Antibody variants against the DjlA N-terminal domain

The starting design is an antibody Fv set against a largely helical, acidic face of a Burkholderiales co-chaperone DjlA N-terminal domain-containing protein.

Target: MRSYPANSPQAAARIVALTVVADGDIGDAETQWLDRLAVHEQLGLARHELHALLDIFCEDLLSSGQLKWADACPVDERTLAELMGEIQDPALRRKLLRLCVELAEVDARVDEGESIVLVAAVEHWGLHHEMFRPSSRN

Starting design: VH: EVQLVQSGAEVKKPGASVKVSCKASGYTLTDYRMHWVRQAPGQGLEWIGGIDPGDGETIYRRKFQGRVTMTADTSTSTVYMELSSLRSEDTAVYYCARSRLVQFDYWGQGTLVTVSS VL: DVQVTQSPSSLSASVGDRVTITCRSSQSPARLLGIDFFSWYLHKPGKAPQLLIYEASKRASGVPDRFSGSGSGTDFTLTISSLQPEDFATYYCMQYNNNQSTFGQGTKVEIK

Predicted starting complex, target first:
């Protein structure tokens, strides 16, 4: 598993990618949701950079043996701790959790109550997803 | 447009080494793994190994372990495969191929390596 | 090591024929959320191999719809519904499992 600098756009993108890979399905519909929510812009990446990051992240998980046998991706606790630990800035943690909540709400295959990423945010960041919700006011 | 352009044909004697280059364009080299595949005369395709240009990590087919070295130079967008202790059975066309989700979507034009006494 | 056996090793067919090529492996390919990491390649002499089918059943960009892939588990099939003169080539399946890529032995398709 490659590593990225703490709080980097690449490290942040992998947290959002976990929602697509581990809690959802890798497909054109999920990458279209990433585009619709302009996740790449929110992370400071070009669209093609975010998509390439998703591809190489999936290959890293396949090479480590974490994706090869399950309909749901069982990311081991050490890998999850490493990924979550690359995000140390509190403002970035809240931003990423909000993005993951938005993806879970638009993607019917992601159950917020069973999301690996949302559970990990409680454990590693002390942040509960119910503190965040999409807003259309104002 | 994605392109992989390989170095030219080589003739080598048994016991020598060969280093084949593969220059990538149309994408960022570190975004994808690169693999090497060969075809000996009258034979099928044979996977040799791959490299992650992002961190330099490699995986080799066991048959080639100890004789093959893959490297990447991100400043020139080029990967290299070096095969040492050449034998006549190493005569083949060598291809680089870009991996997308471990499926080879773009290929180099091939490099003929001939090993003869 | 994974063994991948491709059959037939060669065939001759007429333009318009339906052609079927099979691959059987000793272990299933790597799988991600119902997607098998299994692919088919076309290779003509003097040219680079070309990706034909990815994820077992999806056609690569620019591949005519007469080509289709199917299968699951350890058995995979490439079908050419109506063979054309330009389809003379050798076809290879490839599977990925456990950090290794394995090609089948190839099927040479000759046009009568």
């Amino acid at each position: 598993m490659r590593s990225y600098p703490a709080n980097s756009p690449q490290a942040a993108a992998r947290i959002v990618a976990l929602t697509v890979v581990a809690d959802g399905d890798i497909g054109d519909a999920e990458t279209q949701w990433l585009d619709r929510l302009a996740v790449h812009e929110q992370l400071g990446l070009a669209r093609h950079e975010l998509h390439a990051l998703l591809d190489i992240f999936c290959e890293d998980l396949l090479s480590s043996g974490q994706l090869k046998w399950a309909d749901a991706c069982p990311v081991d606790e050490r890998t999850l701790a490493e990924l979550m630990g690359e995000i140390q800035d509190p403002a970035l943690r809240r931003k990423l959790l909000r993005l993951c909540v938005e993806l879970a709400e638009v993607d019917a295959r992601v159950d917020e109550g069973e999301s690996i990423v949302l559970v990990a945010a409680v454990e590693h960041w002390g942040l509960h997803h119910e503190m965040f919700r999409p807003s259309s006011r104002n | 447009e994605v392109q992989l352009v390989q170095s030219g044909a080589e003739v080598k004697k048994p016991g020598a080494s060969v280093k084949v280059s593969c220059k990538a364009s149309g994408y960022t080299l570190t975004d994808y793994r690169m693999h090497w595949v060969r075809q000996a005369p009258g034979q099928g395709l044979e996977w040799i190994g791959g490299i992650d240009p992002g961190d330099g990590e490699t995986i080799y087919r066991r048959k080639f372990q100890g004789r093959v070295t893959m490297t990447a130079d991100t400043s020139t967008s080029t990967v290299y495969m070096e095969l040492s202790s050449l034998r006549s059975e190493d005569t083949a066309v060598y291809y680089c191929a870009r991996s997308r989700l471990v499926q080879f979507d773009y290929w180099g034009q091939g490099t003929l390596v001939t090993v003869s006494s | 090591d994974v063994q991948v056996t491709q059959s037939p090793s060669s065939l001759s067919a007429s333009v318009g024929d339906r052609v079927t090529i099979t691959c059987r492996s000793s272990q299933s390919p790597a799988r991600l959320l119902g997607i098998d990491f299994f692919s088919w390649y076309l290779h003509k002499p003097g040219k680079a191999p070309q990706l034909l089918i990815y994820e077992a059943s999806k056609r690569a960009s620019g591949v005519p719809d007469r080509f289709s892939g199917s299968g699951s588990g350890t058995d995979f099939t490439l079908t050419i519904s109506s063979l054309q003169p330009e389809d003379f080539a050798t076809y290879y399946c490839m599977q990925y499992n456990n950090n290794q890529s394995t090609f089948g032995q190839g099927t040479k398709v000759e046009i009568k």

Numbering runs sequentially along each chain. The VH loops meet the target from Ala52 to Asp60, and at Arg2, while the VL loops reach target Asp25, Ile26, Leu62, Ser63 and Leu67. Nothing here is assayed; every structure and binding effect is a model's prediction.

Q: Which direction does predicted binding move with VH p.Asp31Ser?

A: Downward. In CDR-H1, Asp31 rests against target Ala52. Serine is shorter and uncharged, and the mutant cannot be placed reliably, so the cause stays uncertain.

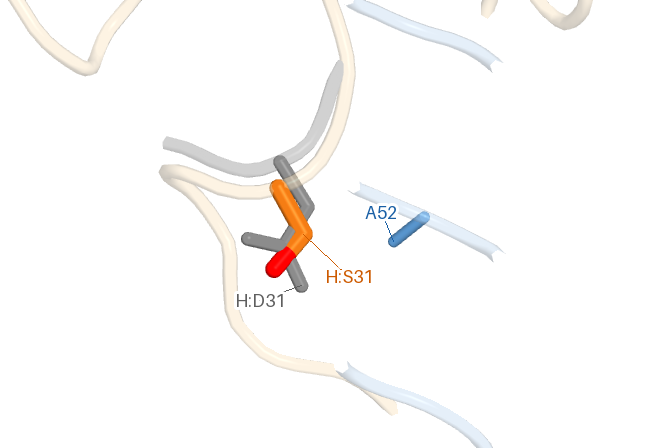
VH p.Asp31Ser beside target Ala52, with the old side chain gray, the new one orange and the target blue. The close-ups each come from a single predicted structure, whose polar contacts are dashed; only those that persist from model to model count as bonds in the text.

Q: Would VH p.Arg33Met strengthen the modelled grip on the target?

A: No, it weakens it greatly. VH Arg33 lies against target Ile56 and forms salt bridges with target Glu59 and Asp60. Methionine yields no dependable pose, probably because it offers length without positive charge.

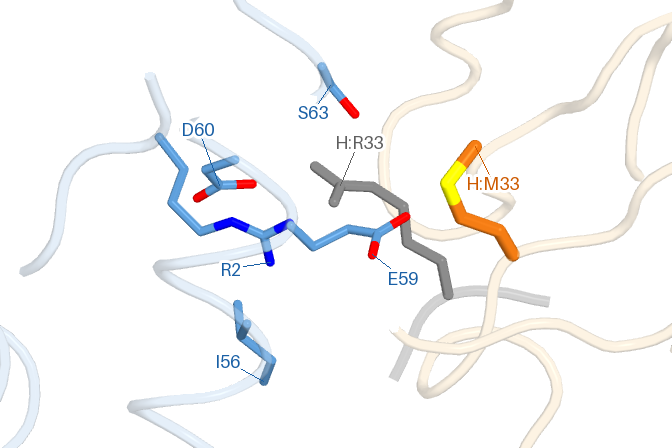
VH p.Arg33Met with target Arg2, Ile56, Glu59 and Asp60.

Q: Do VH p.Tyr32Pro and p.Arg33Leu together cost any predicted binding?

A: Yes, a great deal, and no clear pose emerges. Leucine cannot form the arginine's salt bridges, while proline removes a ring from beside target Ala52 and may distort CDR-H1.

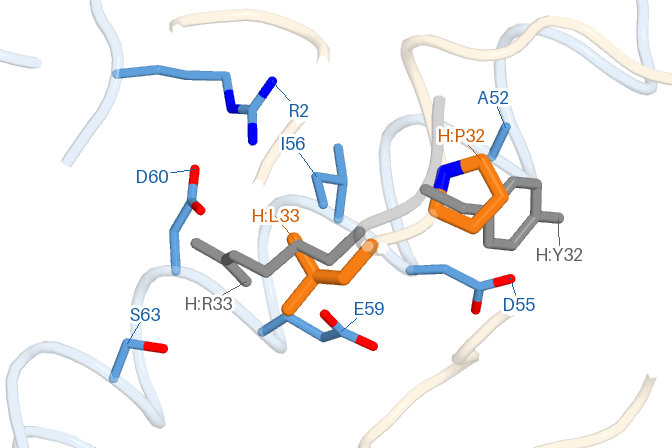
VH p.Tyr32Pro and p.Arg33Leu laid onto the earlier pose, near target Ala52, Glu59 and Asp60.

Q: Does the VH p.Leu101Arg mutant represent an improvement in computed binding?

A: Yes, and it becomes the best design so far. In CDR-H3, Leu101 touches target Asp55, and its backbone hydrogen-bonds to target Glu59. Arginine keeps both contacts and also reaches target Ile26 and Cys58. VH Tyr32 gains a hydrogen bond to target Asp55, though VL Leu32 leaves target Ile26. A long, positive side chain plausibly suits these acidic surroundings.

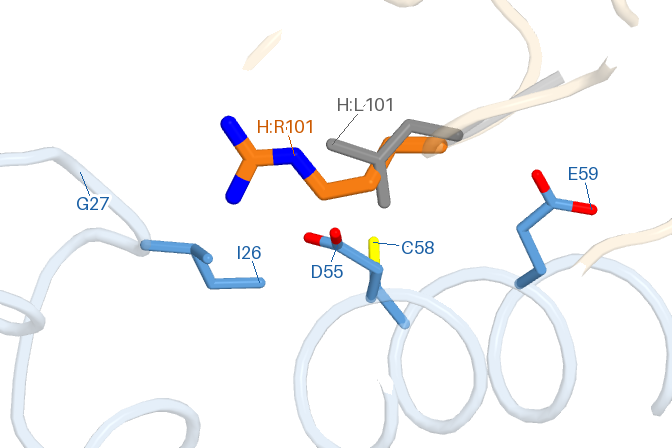
VH p.Leu101Arg with target Ile26, Asp55, Cys58 and Glu59.

Q: Are VL p.Ala30Ile and p.Leu33Val likely to make the binder stickier?

A: No, it is predicted to be less sticky. In CDR-L1, Ile30 keeps target Leu67 and adds target Leu62. VL Val33 keeps target Val21 but loses the leucine's current contact with target Ala22 and backbone hydrogen bond to target Ala70. VH Arg33 also leaves target Ile56. These losses may outweigh the added packing.

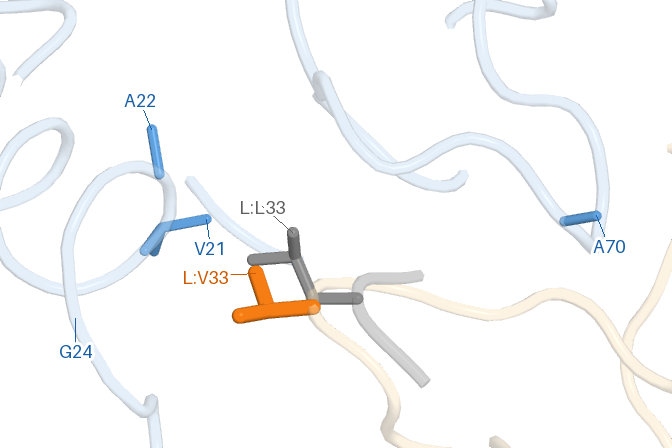
VL p.Leu33Val with target Val21, Ala22 and Ala70.

Q: Would you kindly say whether VH p.Val102His is expected to bind more tightly or more loosely than the best design so far?

A: Far more loosely. VH Val102 nestles against target Glu59 and Leu62, with its backbone hydrogen-bonded to that glutamate. The larger, polar histidine may not fit, though there is no reliable pose to confirm this.

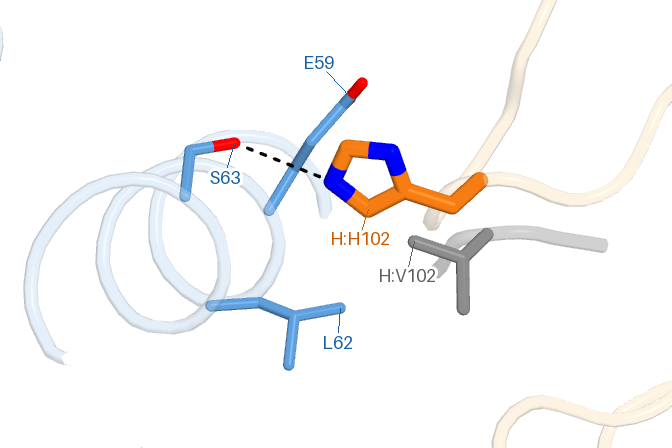
VH p.Val102His with target Glu59, Leu62 and Ser63.

Q: Which way does computed binding move with VH p.Arg33Leu alone?

A: Sharply downward, leaving the pose unresolved. Leucine is damaging even without the neighboring proline, likely because it cannot pair with target Glu59 and Asp60.

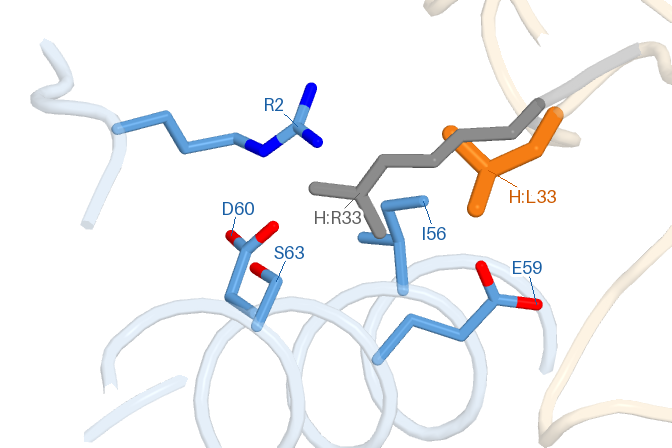
VH p.Arg33Leu laid onto the earlier pose, near target Ile56, Glu59 and Asp60.

Q: Would VH p.Arg33Tyr with VL p.Leu33Phe strengthen the predicted grip?

A: No, it weakens it severely, and placement becomes uncertain. Tyrosine lacks the charge for target Glu59 and Asp60, and phenylalanine adds bulk where leucine meets target Val21 and Ala22. Losing the arginine could explain everything, so phenylalanine cannot be judged separately.

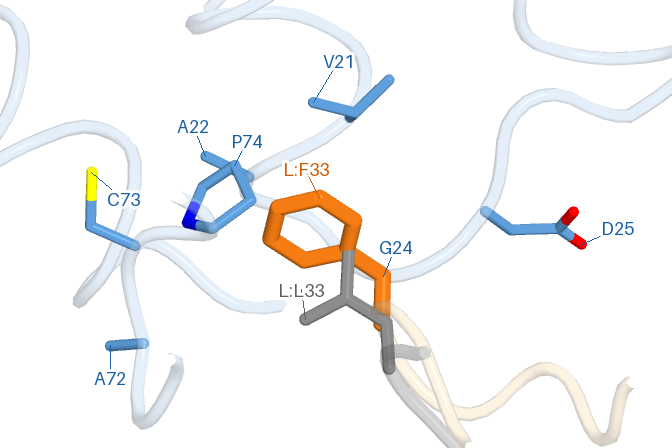
VL p.Leu33Phe with target Val21, Ala22, Gly24 and Asp25.

Q: Does VH p.Arg100Val cost anything in modelled binding?

A: Yes, some is lost. Valine in this CDR-H3 position still touches target Asp55 but gives up the salt bridge, and VH Arg101 loses its backbone hydrogen bond to target Glu59. New hydrogen bonds from VH Arg33 to target Glu59 and Ser63 apparently do not compensate.

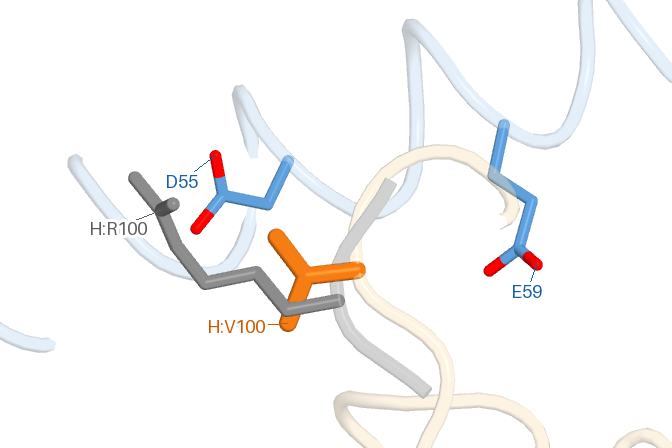
VH p.Arg100Val with target Asp55 and Glu59.

Q: Is the VL p.Leu33Asn mutant an improvement in predicted binding?

A: Yes, and the edit is carried forward alongside VH Arg101. Asparagine trades leucine's contacts with target Val21, Ala22 and Ala70 for a hydrogen bond to the backbone of target Gly24. VL Tyr96 also gains one to target Ser63. A small amide seems better matched to this target loop's polar backbone.

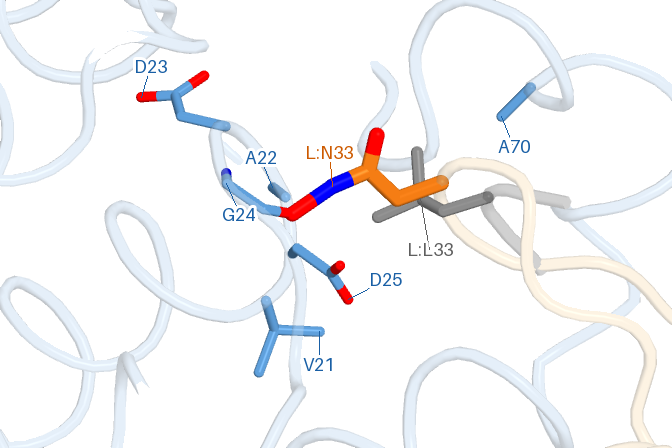
VL p.Leu33Asn with target Val21, Gly24 and Ala70.

Q: Are VL p.Glu55Ile and p.Ser101Tyr likely to make the binder stickier?

A: Yes, it is predicted to be stickier, and both edits are kept. In CDR-L2, Glu55 grazes target Ile26, whereas isoleucine makes no lasting contact. In CDR-L3, Tyr101 brushes target Glu59, which serine does not steadily reach. Some contacts elsewhere disappear, including the bond from VL Tyr96 to target Ser63, so the contacts do not explain the gain. Removing negative charge near an acidic target may help, but neither edit is tested alone.

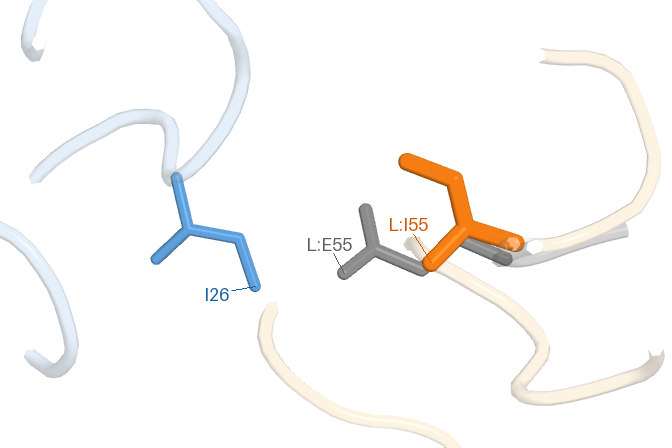
VL p.Glu55Ile with target Ile26.

Q: Could you tell me whether VH p.Arg33Leu, on this background, is expected to bind more tightly or more loosely than the best design so far?

A: Much more loosely, again without a trustworthy pose. The VL edits do not appear to make the salt bridges to target Glu59 and Asp60 dispensable.

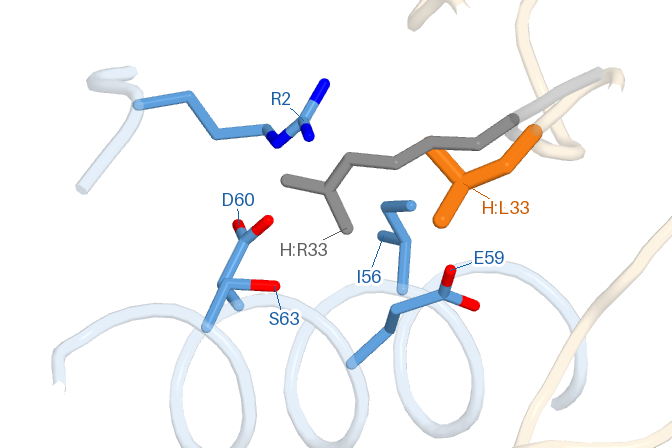
VH p.Arg33Leu laid onto the earlier pose, near target Arg2, Glu59 and Asp60.

Q: Which direction does predicted binding move with VH p.Tyr32Leu and VL p.Lys58Phe?

A: Steeply downward. VH Tyr32 lies on target Ala52 and hydrogen-bonds to target Asp55, whereas leucine only skims target Asp55 and Ile56. In CDR-L2, Lys58 forms a salt bridge with target Asp28, whereas phenylalanine finds no stable partner. Either lost polar link could contribute.

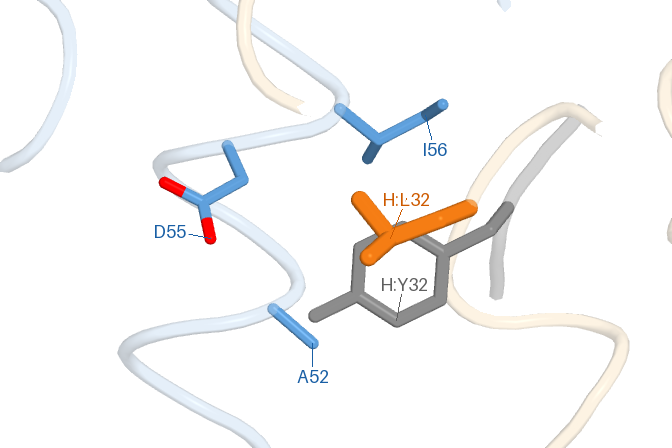
VH p.Tyr32Leu with target Ala52, Asp55 and Ile56.

Q: Would VL p.Ile35Asn strengthen the computed grip?

A: No, it stays roughly where it was, and the edit is not kept. Both side chains lean on target Ile26, suggesting that this CDR-L1 position tolerates polarity. A new salt bridge from VL Lys58 to target Asp25 brings no evident net benefit.

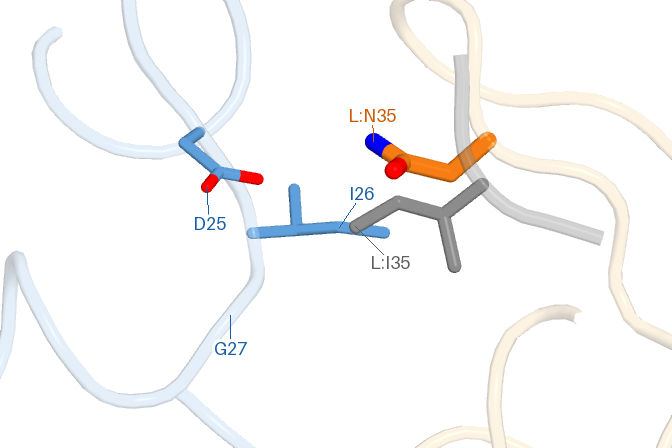
VL p.Ile35Asn with target Asp25, Ile26 and Gly27.

Q: Does VL p.Gly34Lys cost any predicted binding?

A: No, binding holds about level, and the best design so far keeps glycine. This CDR-L1 position seems peripheral: glycine only grazes target Ala70, and lysine just reaches target Trp69.

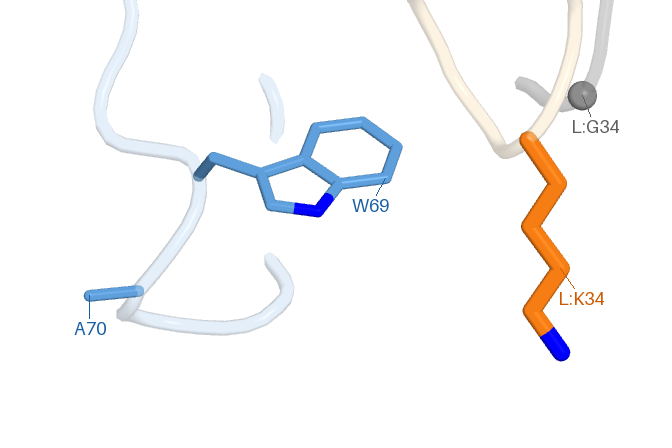
VL p.Gly34Lys with target Trp69 and Ala70.

Q: Does the mutant with VH p.Asp52Trp and p.Arg101Trp represent an improvement in modelled binding?

A: No, a large regression, with no settled pose. In CDR-H2, Asp52 pairs with target Arg2. VH Arg101 by now forms a salt bridge with target Asp55 and a hydrogen bond to the backbone of target Ile26. Bulky, neutral tryptophans remove both charge pairs, and their separate effects are unknown.

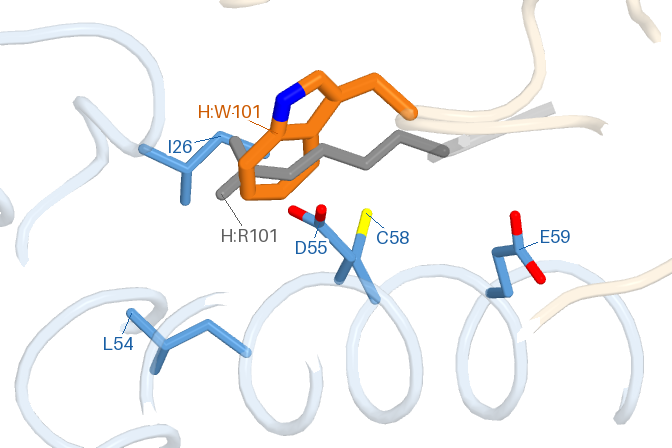
VH p.Arg101Trp with target Ile26, Asp55, Cys58 and Glu59.

The best design overall carries VH p.Leu101Arg with VL p.Leu33Asn, p.Glu55Ile and p.Ser101Tyr. It is predicted to bind far better than the start, with moderate confidence in the modelled interface.

Final design: VH: EVQLVQSGAEVKKPGASVKVSCKASGYTLTDYRMHWVRQAPGQGLEWIGGIDPGDGETIYRRKFQGRVTMTADTSTSTVYMELSSLRSEDTAVYYCARSRRVQFDYWGQGTLVTVSS VL: DVQVTQSPSSLSASVGDRVTITCRSSQSPARLNGIDFFSWYLHKPGKAPQLLIYIASKRASGVPDRFSGSGSGTDFTLTISSLQPEDFATYYCMQYNNNQYTFGQGTKVEIK

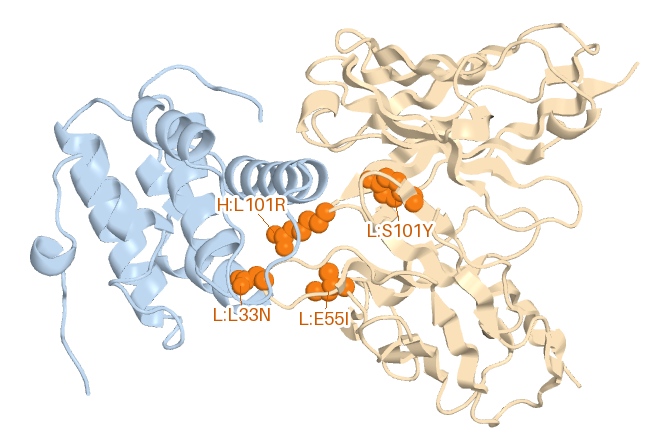
The whole final complex, target pale blue and binder pale orange, with side chains that differ from the start as orange spheres.

The predictions favor positive side chains facing the target's helical acids: VH Arg33 at target Glu59 and Asp60, and VH Arg100 and Arg101 at target Asp55. They also favor compact valine at VH 102 beside target Leu62, and a hydrogen-bonding amide at VL 33 beside the target loop at Gly24. At VH 31, aspartate fares better than serine.

Support for VH Tyr32 and Asp52, and for VL Ile55, Lys58 and Tyr101, comes only from paired edits, while VL 34 and 35 tolerate the changes tried. Above all, the predictions argue against replacing salt-bridging residues with hydrophobic or aromatic ones, especially at VH 33.